Minibinder design against a bacterial MobA-like NTP transferase domain-containing protein

A loop glycine, its backbone open to hydrogen bonding, is the most distinctive residue of this site on a bacterial MobA-like NTP transferase domain-containing protein. Around it lie leucines, arginines and several helices. Every structure and binding effect here is computed by a predictive model, not measured.

Target sequence: MLMSAVCEAVLLIAGEGSRLRQGFRLRRSYGGQASGQANLRGLDETFLKPFVLVLGRPLISYTLDALTRTGIKTVHFVVGYEGERMIEQLKQIIPSGVNASFIENRDWRKQNGISLLAAASHVGAPFLLTMSDHLFDDSMVGRLLDNSDPAVLNIAVDRKLDSIFDLHDAMKVQMRENRIVGIGKDLREFDAIDTGLFVSPREIFDYLERARSDNSENDCSLADAVRLMAGNDKVRAIDIGASWWQDVDTPEMLQHAEEDMTRRMSRSVRKIGRYSC

Starting binder, 94 residues: MTKEDILKLVKLFEEAEKDAVKTVNEAIKNGNSVEAFEIAMDDWLQKHGDKFWKLLMEIGDPNGDEIFAAIAVALFTTKKLLIELYKKYKEAQQ

This is the structural model for those sequences.
């Protein structure tokens, strides 16, 4: 199969990240006065979740590296919370050779489907879609891109259920072969976890509009659109296999991510030593 | 990677080591809880990791990502070791 020429991505970074911020404030107030300021891993009081440090680097810097190493040329950042400051800080770390587009979602307090709708007039399809607070391997992106059907919504899924850090709160998917037939956090029967990494057709915007219009508050989530598309047999699962990913919503998740990343980096360090001679 | 680049990286390692020693000494002097020391060492890791990452971005070495990974492992391992030693120190004081 010829690989789809996906070269655009949408990153949803409009939310305020209040759960992670509150988690760090609680730990520092309980743990004493070691730090004299509310410096949340190199952040000031105007906490910006994409810039929380992970092994000394901003969280989003790992995402940008993975995207650029897999051929993404254009990144559409959907901002909201502290949007002007977010754009200012992003411009300092965006890799050379990446075309950056900044899209404002003024309704950032609404669900993430509204953020994606804000990108509708800016992004070409098919496009890569991901959350700002997820870490993932290049191999996960590569597997998704290599196996995607541009006519449908493709979701990278993790079948390694025993390795999911917080399975209870994870976004669960129900599958029939490679078809996704259900999605939700409360599914009692499920086969895999939605990793938050997608290759999407333009048609998703039609489904988002339907979900929004059907909601009494004109709100919608990405999951709402996925359910509607699944009802029309337009959602496919792409198994990530052995690839690694982690969402970062709490200090505990972040600590877990750093432990996993360090373990995986240790294998790379050993490999470097073998090739240096 | 130039001679000047390597020396800058070595200087950052020296700086990180000195700061770790200072952090331990202050925790002992002040009688910090294990939880407070864990926070201090996490701050140490992020502070020095950030310095290394920024320097490696400035250098632009083709192997910068692999070099950073090695540094991150070293910093993380140091943090874990010092936290474990501090726990043993606090246990011995009971």
């Amino acid at each position: 199969m010829l690989m789809s020429a996906v070269c655009e991505a949408v990153l949803l970074i409009a939310g305020e990240g209040s759960r992670l911020r509150q988690g760090f404030r609680l730990r520092r107030s309980y743990g004493g006065q070691a730090s004299g300021q509310a410096n949340l891993r190199g952040l000031d009081e105007t906490f910006l979740k994409p810039f929380v440090l992970v092994l000394g680097r901003p969280l989003i810097s790992y995402t940008l590296d993975a995207l650029t190493r897999t051929g993404i040329k254009t990144v559409h950042f959907v901002v909201g919370y502290e949007g002007e400051r977010m754009i200012e800080q992003l411009k300092q770390i965006i890799p050379s050779g990446v075309n950056a587009s900044f899209i404002e979602n003024r309704d950032w307090r609404k669900q993430n489907g509204i953020s994606l709708l804000a990108a509708a007039s800016h992004v070409g399809a098919p496009f890569l879609l991901t959350m700002s607070d997820h870490l993932f391997d290049d191999s996960m992106v590569g597997r998704l891109l290599d196996n995607s059907d541009p006519a449908v919504l493709n979701i990278a899924v993790d079948r390694k259920l025993d390795s999911i850090f917080d399975l209870h709160d994870a976004m669960k998917v129900q599958m029939r072969e490679n078809r996704i037939v259900g999605i939700g956090k409360d599914l009692r029967e499920f086969d895999a976890i939605d990793t938050g990494l997608f290759v999407s057709p333009r048609e998703i915007f039609d489904y988002l509009e339907r979900a929004r219009s059907d909601n009494s508050e004109n709100d919608c989530s990405l999951a709402d659109a996925v359910r509607l598309m699944a009802g029309n047999d337009k959602v496919r699962a792409i198994d990530i296999g052995a690839s690694w990913w982690q969402d970062v919503d709490t200090p505990e998740m972040l600590q877990h991510a750093e432990e996993d990343m360090t373990r995986r980096m240790s294998r790379s360090v050993r490999k470097i030593g073998r090739y240096s001679c | 990677m130039t001679k000047e680049d390597i020396l800058k990286l070595v200087k950052l390692f020296e700086e990180a080591e000195k700061d770790a020693v200072k952090t331990v000494n202050e925790a002992i002097k002040n009688g910090n809880s294990v939880e407070a020391f864990e926070i201090a060492m996490d701050d140490w890791l992020q502070k020095h990791g950030d310095k290394f990452w920024k320097l490696l971005m400035e250098i632009g070495d083709p192997n910068g990502d692999e070099i950073f990974a090695a540094i991150a492992v070293a910093l993380f391992t140091t943090k874990k070791l010092l936290i474990e030693l501090y726990k043993k120190y606090k246990e011995a004081q009971q």

The glycine is target Gly56, and it hydrogen-bonds with Gln46 and the backbone of Asp50 on binder helix 2. On the same helix, Asp42 and Asp43 form salt bridges with target Arg41 and Arg28, respectively. Binder helix 3 lays Ala69, Val73 and Phe76 along the target helix bearing Thr262 and Met265. Each mutant is built on the current lead, initially the starting binder.

1. A40M leaves computed binding about the same. Ala40, on binder helix 2, only grazes target Ala34, and the longer methionine finds no lasting partner. The starting binder remains the current lead.

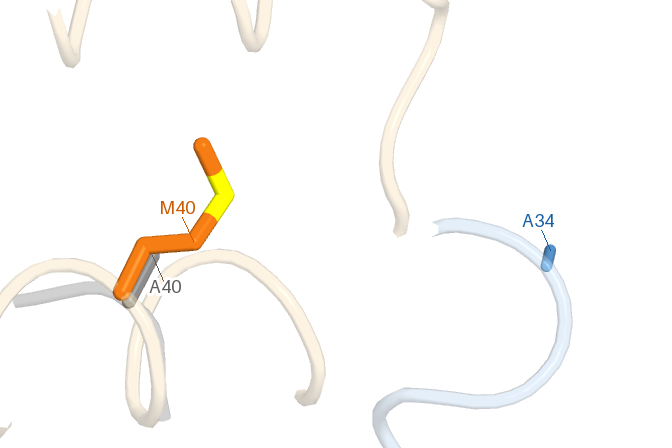
A40M beside target Ala34, with the old side chain in gray, the new one in orange and target residues in blue. Dashes in these pictures mark polar contacts in a single prediction; only those that persist from model to model count as bonds in the text.

2. K47L/M57R is predicted to bind more tightly and becomes the current lead. Neither original helix 2 residue holds a steady contact. Now binder Leu47 brushes target Gln37 and Leu40, and binder Arg57 just reaches target Gln92 and Ile93, while binder Ala72 leaves target Leu55. Such light contacts hardly explain the gain, and neither change can be credited alone.

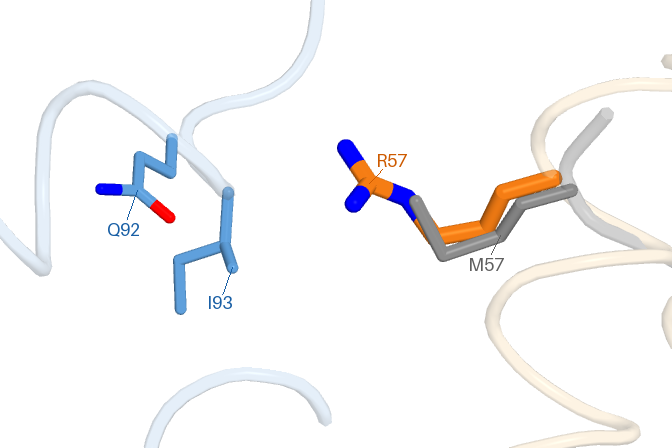
M57R with target Gln92 and Ile93.

3. A40D makes no real difference to computed binding and is not kept. Binder Ala40 has no stable contact in the current lead, and aspartate only skims target Ala34. With methionine also tolerated, this position appears peripheral.

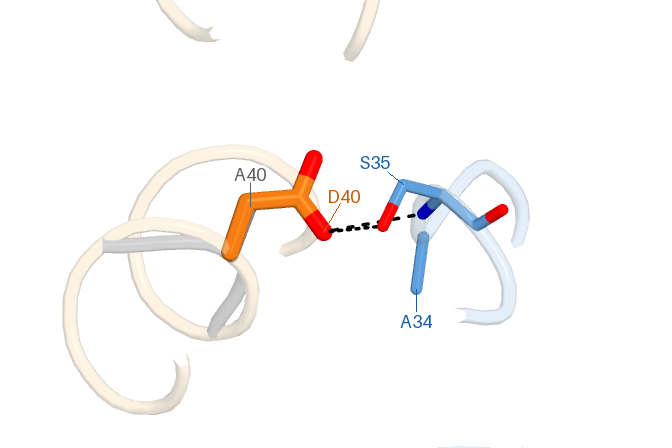
A40D near target Ala34 and Ser35.

4. With W44N/L45V, computed binding goes down, and the pair is dropped. On binder helix 2, Asn44 loses the tryptophan's faint contact with target Gln37, and Val45 merely grazes target Gly56 where leucine rested against Leu55. New packing by binder Ala70, Ala72 and Val73 does not compensate. Both replacements are smaller and less favorable in a helix, so helix 2 may be less well supported, though their effects cannot be separated.

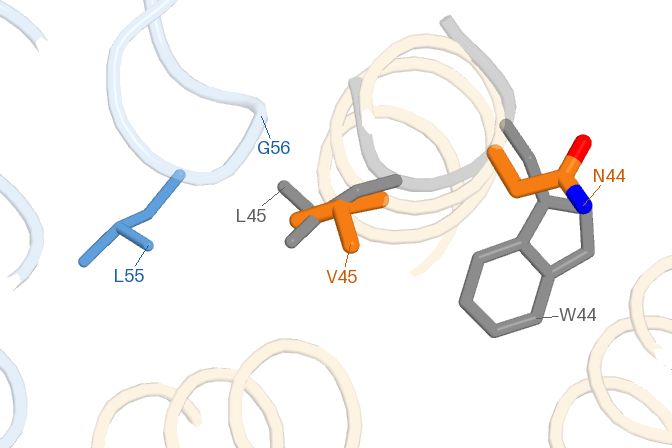
W44N/L45V with target Leu55 and Gly56.

5. I39S/D42Y is predicted to bind more weakly, so the current lead stands. On binder helix 2, serine gives up the packing of Ile39 against target Arg27 and Arg28. Tyrosine trades the salt bridge between binder Asp42 and target Arg41 for glancing contacts with target Phe24, Leu53, Leu254 and Glu258, and binder Gln46 also comes off Arg41. Losing hold of that arginine is a plausible cause, but the serine may contribute.

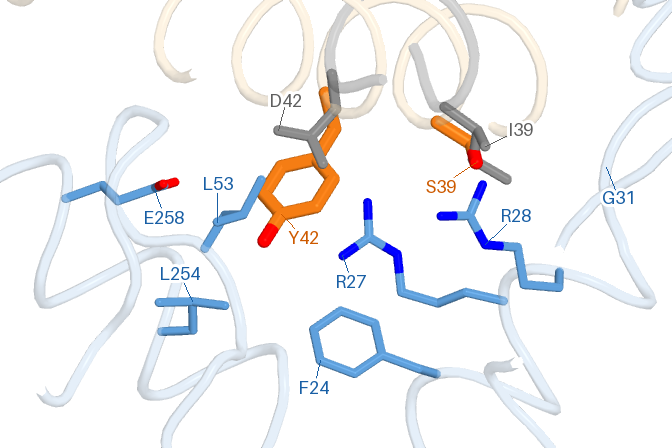
I39S/D42Y among target Phe24, Arg27, Arg28, Leu53, Leu254 and Glu258.

6. A70P is predicted to bind about as tightly as the current lead and is not adopted. On binder helix 3, proline sits against target Val269, which alanine only just reaches. Either this packing is worth little or proline's usual cost to a helix offsets it.

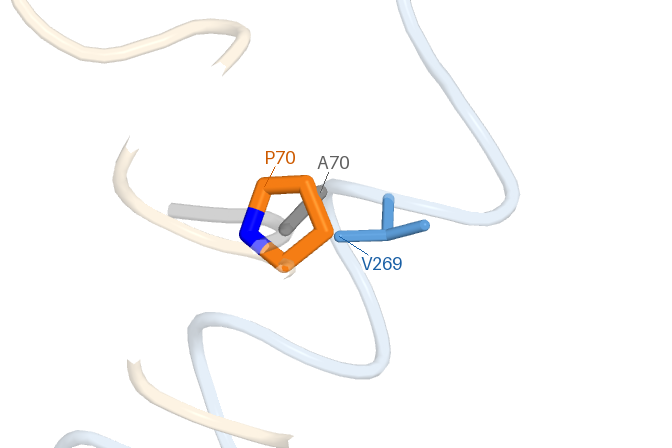
A70P next to target Val269.

7. With D50Y, computed binding goes up, and this mutant becomes the current lead. On binder helix 2, tyrosine keeps the backbone hydrogen bond to target Gly56 and the packing against Leu53, and adds contact with Pro58. Binder Arg57 also gains a hydrogen bond to the backbone of target Ile93, and binder Phe76 replaces Leu45 against target Leu55. The gain could come from adding a ring or from removing a charge beside nonpolar loop residues.

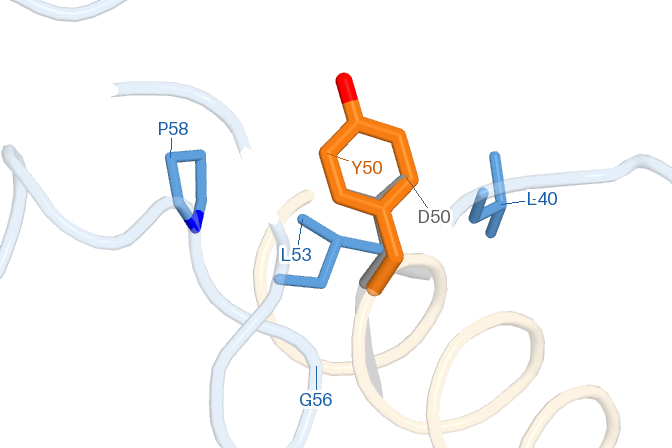
D50Y with target Leu40, Leu53, Gly56 and Pro58.

8. D19Y has no appreciable effect on computed binding and is set aside. The position is on binder helix 1, and neither side chain holds a contact with the target in this comparison.

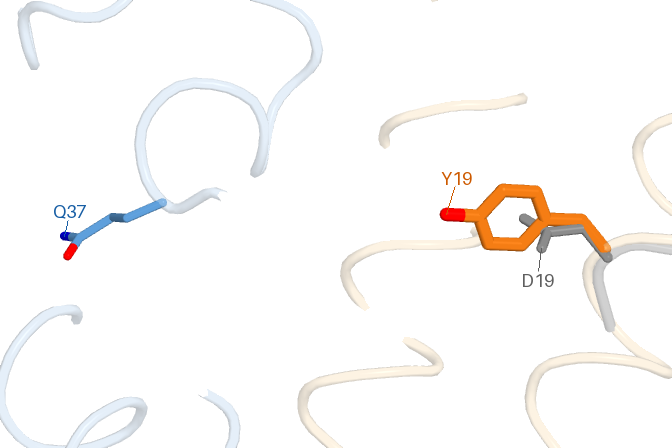
D19Y shown with target Gln37.

9. After L47Y, computed binding stays level, so the current lead keeps Leu47. The leucine lightly touches target Leu40, whereas tyrosine lies against target Arg41. That arginine gains a salt bridge with binder Asp19 but loses its packing with binder Gln46, which suggests an exchange of partners with no net benefit.

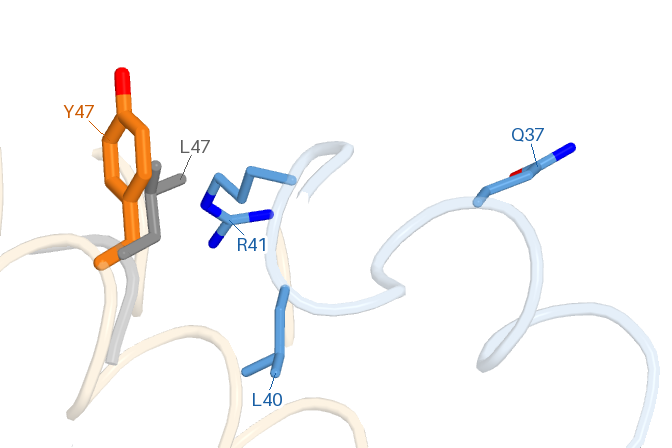
L47Y near target Gln37, Leu40 and Arg41.

10. S33K is predicted to bind much as before and is not carried forward. From this binder loop, neither serine nor lysine engages the target consistently, so the added charge has no evident partner.

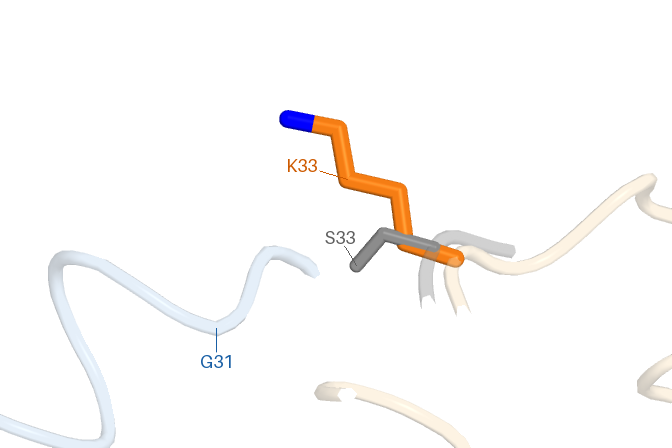
S33K shown with target Gly31.

11. With I39E, computed binding holds steady, and Ile39 stays. Glutamate rests against target Arg28 as isoleucine does, without forming a salt bridge. Its methylene groups may be enough to stand in for the hydrophobic side chain.

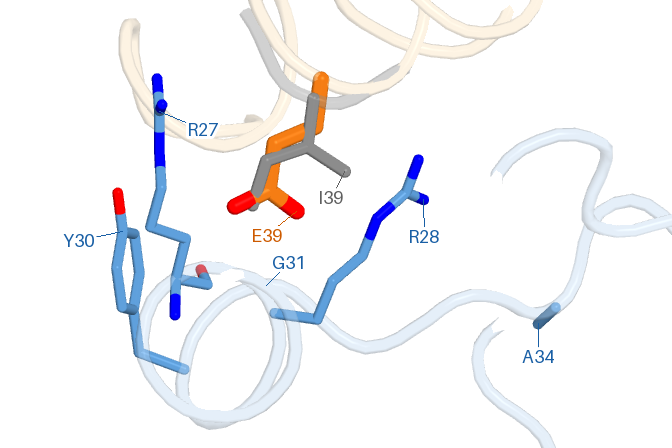
I39E among target Arg27, Arg28, Tyr30, Gly31 and Ala34.

12. F68M leaves predicted binding essentially unchanged and is not kept. On binder helix 3, both side chains lie against target Arg57, and elsewhere binder Leu45 regains target Leu55. A flexible nonpolar chain seems to serve beside this arginine as well as an aromatic ring.

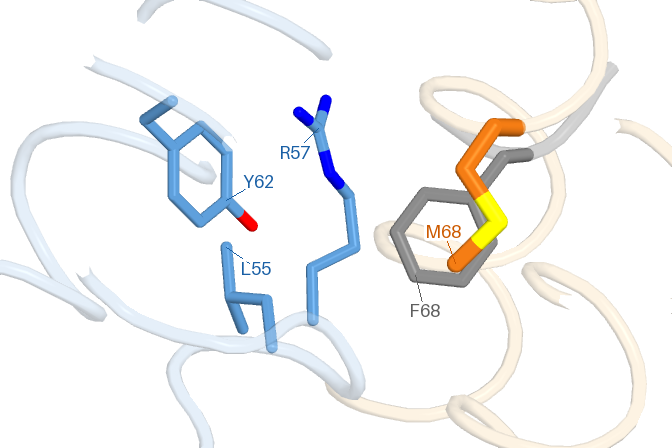
F68M with target Leu55, Arg57 and Tyr62.

13. D43A/F76Y roughly matches the current lead in computed binding and does not replace it. Alanine removes the salt bridge to target Arg28, and binder Ile39 loses that arginine too. On helix 3, tyrosine retains the phenylalanine's contacts with target Leu55, Glu259 and Thr262, but not Glu258. The Arg28 contacts look dispensable, unless the two changes offset each other.

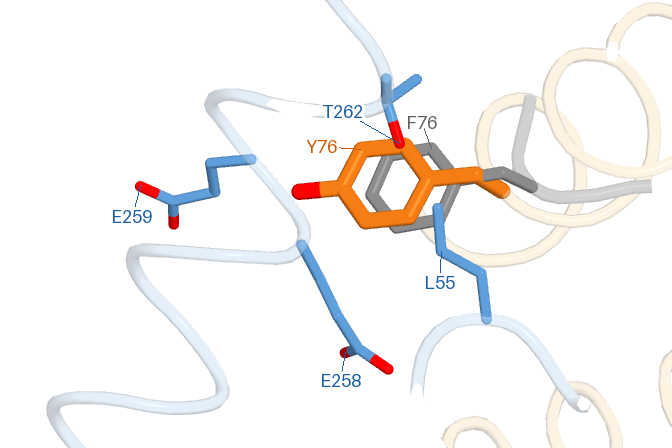
F76Y with target Leu55, Glu258, Glu259 and Thr262.

14. R57W neither raises nor lowers computed binding noticeably, so the binder keeps Arg57. Tryptophan still leans on target Ile93 but lacks the arginine's hydrogen bond to its backbone. That bond appears unnecessary when another large side chain fills the spot.

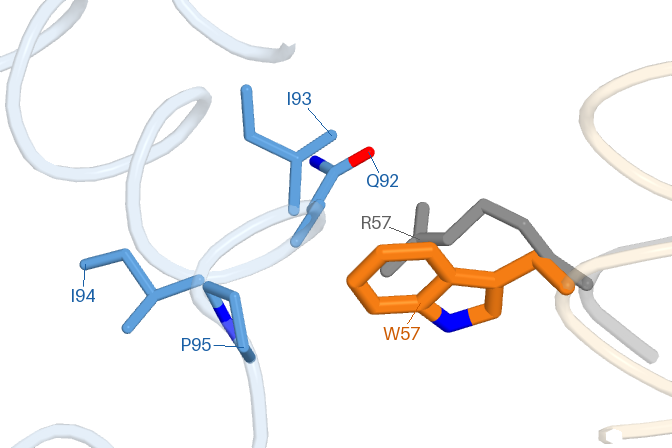
R57W beside target Gln92, Ile93, Ile94 and Pro95.

15. With L47E/F76L, computed binding goes down, and neither change is kept. Binder Glu47 hydrogen-bonds to target Gln37 in place of leucine's light touch on Leu40. Binder Leu76 holds on to target Thr262 but loses Leu55, Glu258 and Glu259. Since tyrosine is tolerated at 76, loss of the broad aromatic ring is a likely cause, although a cost from the charge at 47 cannot be excluded.

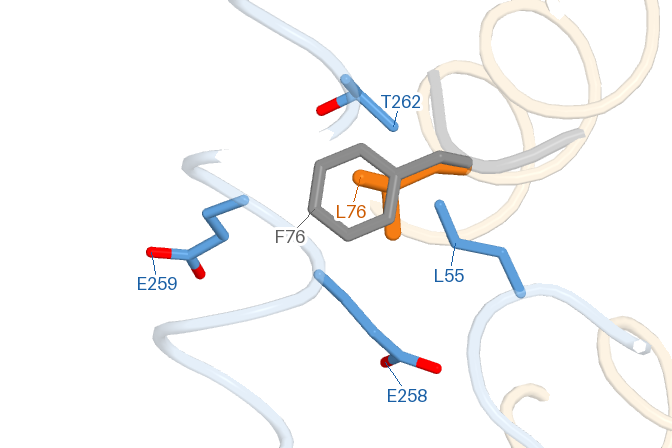
F76L with target Leu55, Glu258, Glu259 and Thr262.

16. A36Y/D65Q is predicted to bind about equally well and is not adopted. On binder helix 2, tyrosine settles against target Gly31 and Ser35, where alanine only skims Gly31 and Ala34. On helix 3, binder Asp65 has a salt bridge to target Arg69 but sits near the target's own Asp65; glutamine hydrogen-bonds to both. Losing an attraction along with a repulsion may even out, and the extra packing brings no visible gain.

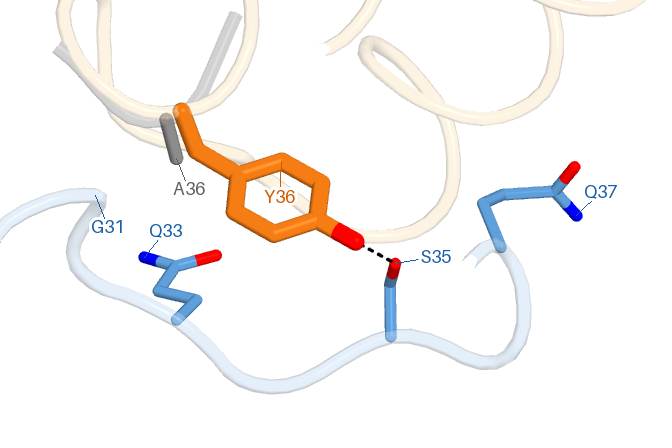
A36Y near target Gly31, Gln33, Ser35 and Gln37.

17. Y50G leaves computed binding about where it is, and the current lead retains Tyr50. Glycine keeps the backbone hydrogen bond to target Gly56 but gives up packing against Leu53 and Pro58, while binder Ala72 replaces Phe76 against target Leu55. Because the ring can go at little cost, the gain in mutant 7 probably owes more to removing aspartate than to adding tyrosine.

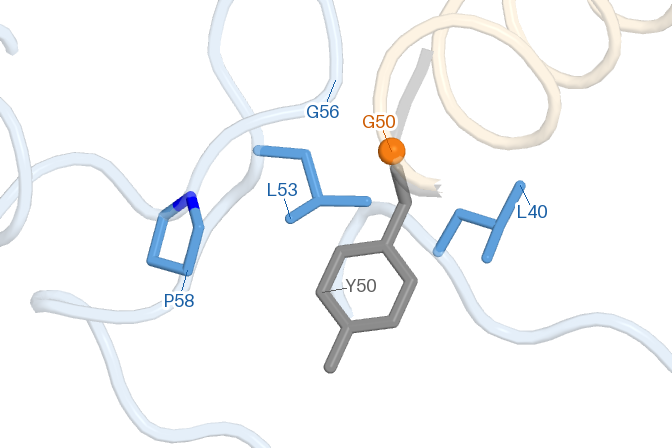
Y50G with target Leu40, Leu53, Gly56 and Pro58.

The best design overall is mutant 7, which carries K47L/D50Y/M57R. It is predicted to bind far more tightly than the starting binder, and its interface is modelled with confidence.

Final sequence: MTKEDILKLVKLFEEAEKDAVKTVNEAIKNGNSVEAFEIAMDDWLQLHGYKFWKLLREIGDPNGDEIFAAIAVALFTTKKLLIELYKKYKEAQQ

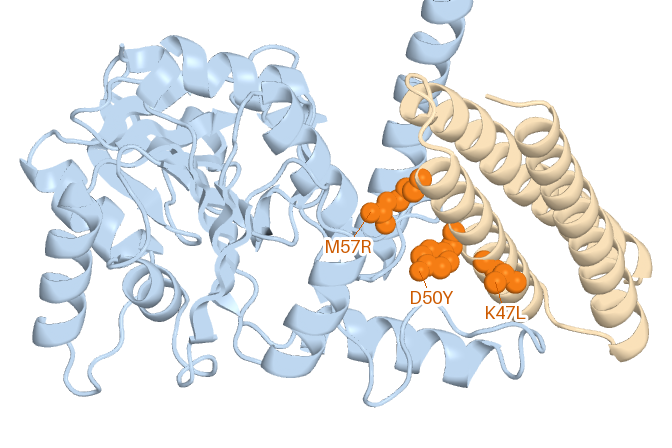
The whole final complex, with the target in pale blue, the binder in pale orange and the K47L/D50Y/M57R side chains as orange spheres.

For this target, the predictions favor a helix that hydrogen-bonds to the loop around Gly56 through binder Gln46 and the backbone at position 50, where uncharged tyrosine or glycine appears preferable to aspartate. They also favor leucine at binder position 47 together with arginine at 57, with tyrosine and tryptophan as respective alternatives. Binder Gln46, Trp53, Ala69 and Val73 supply much of the modelled interface, but their side-chain needs are untested.

On binder helix 3, the predictions point to an aromatic ring at 76, spanning target Leu55 and the helix around Thr262, and accept phenylalanine or methionine at 68. Paired changes suggest keeping binder Asp42 opposite target Arg41, a side chain at 39 long enough to pack, and the bulk of Trp44 and Leu45. The combinations to avoid are W44N/L45V, I39S/D42Y and L47E/F76L, while the changes tried at binder positions 19, 33, 36, 40 and 70 offer no predicted gain.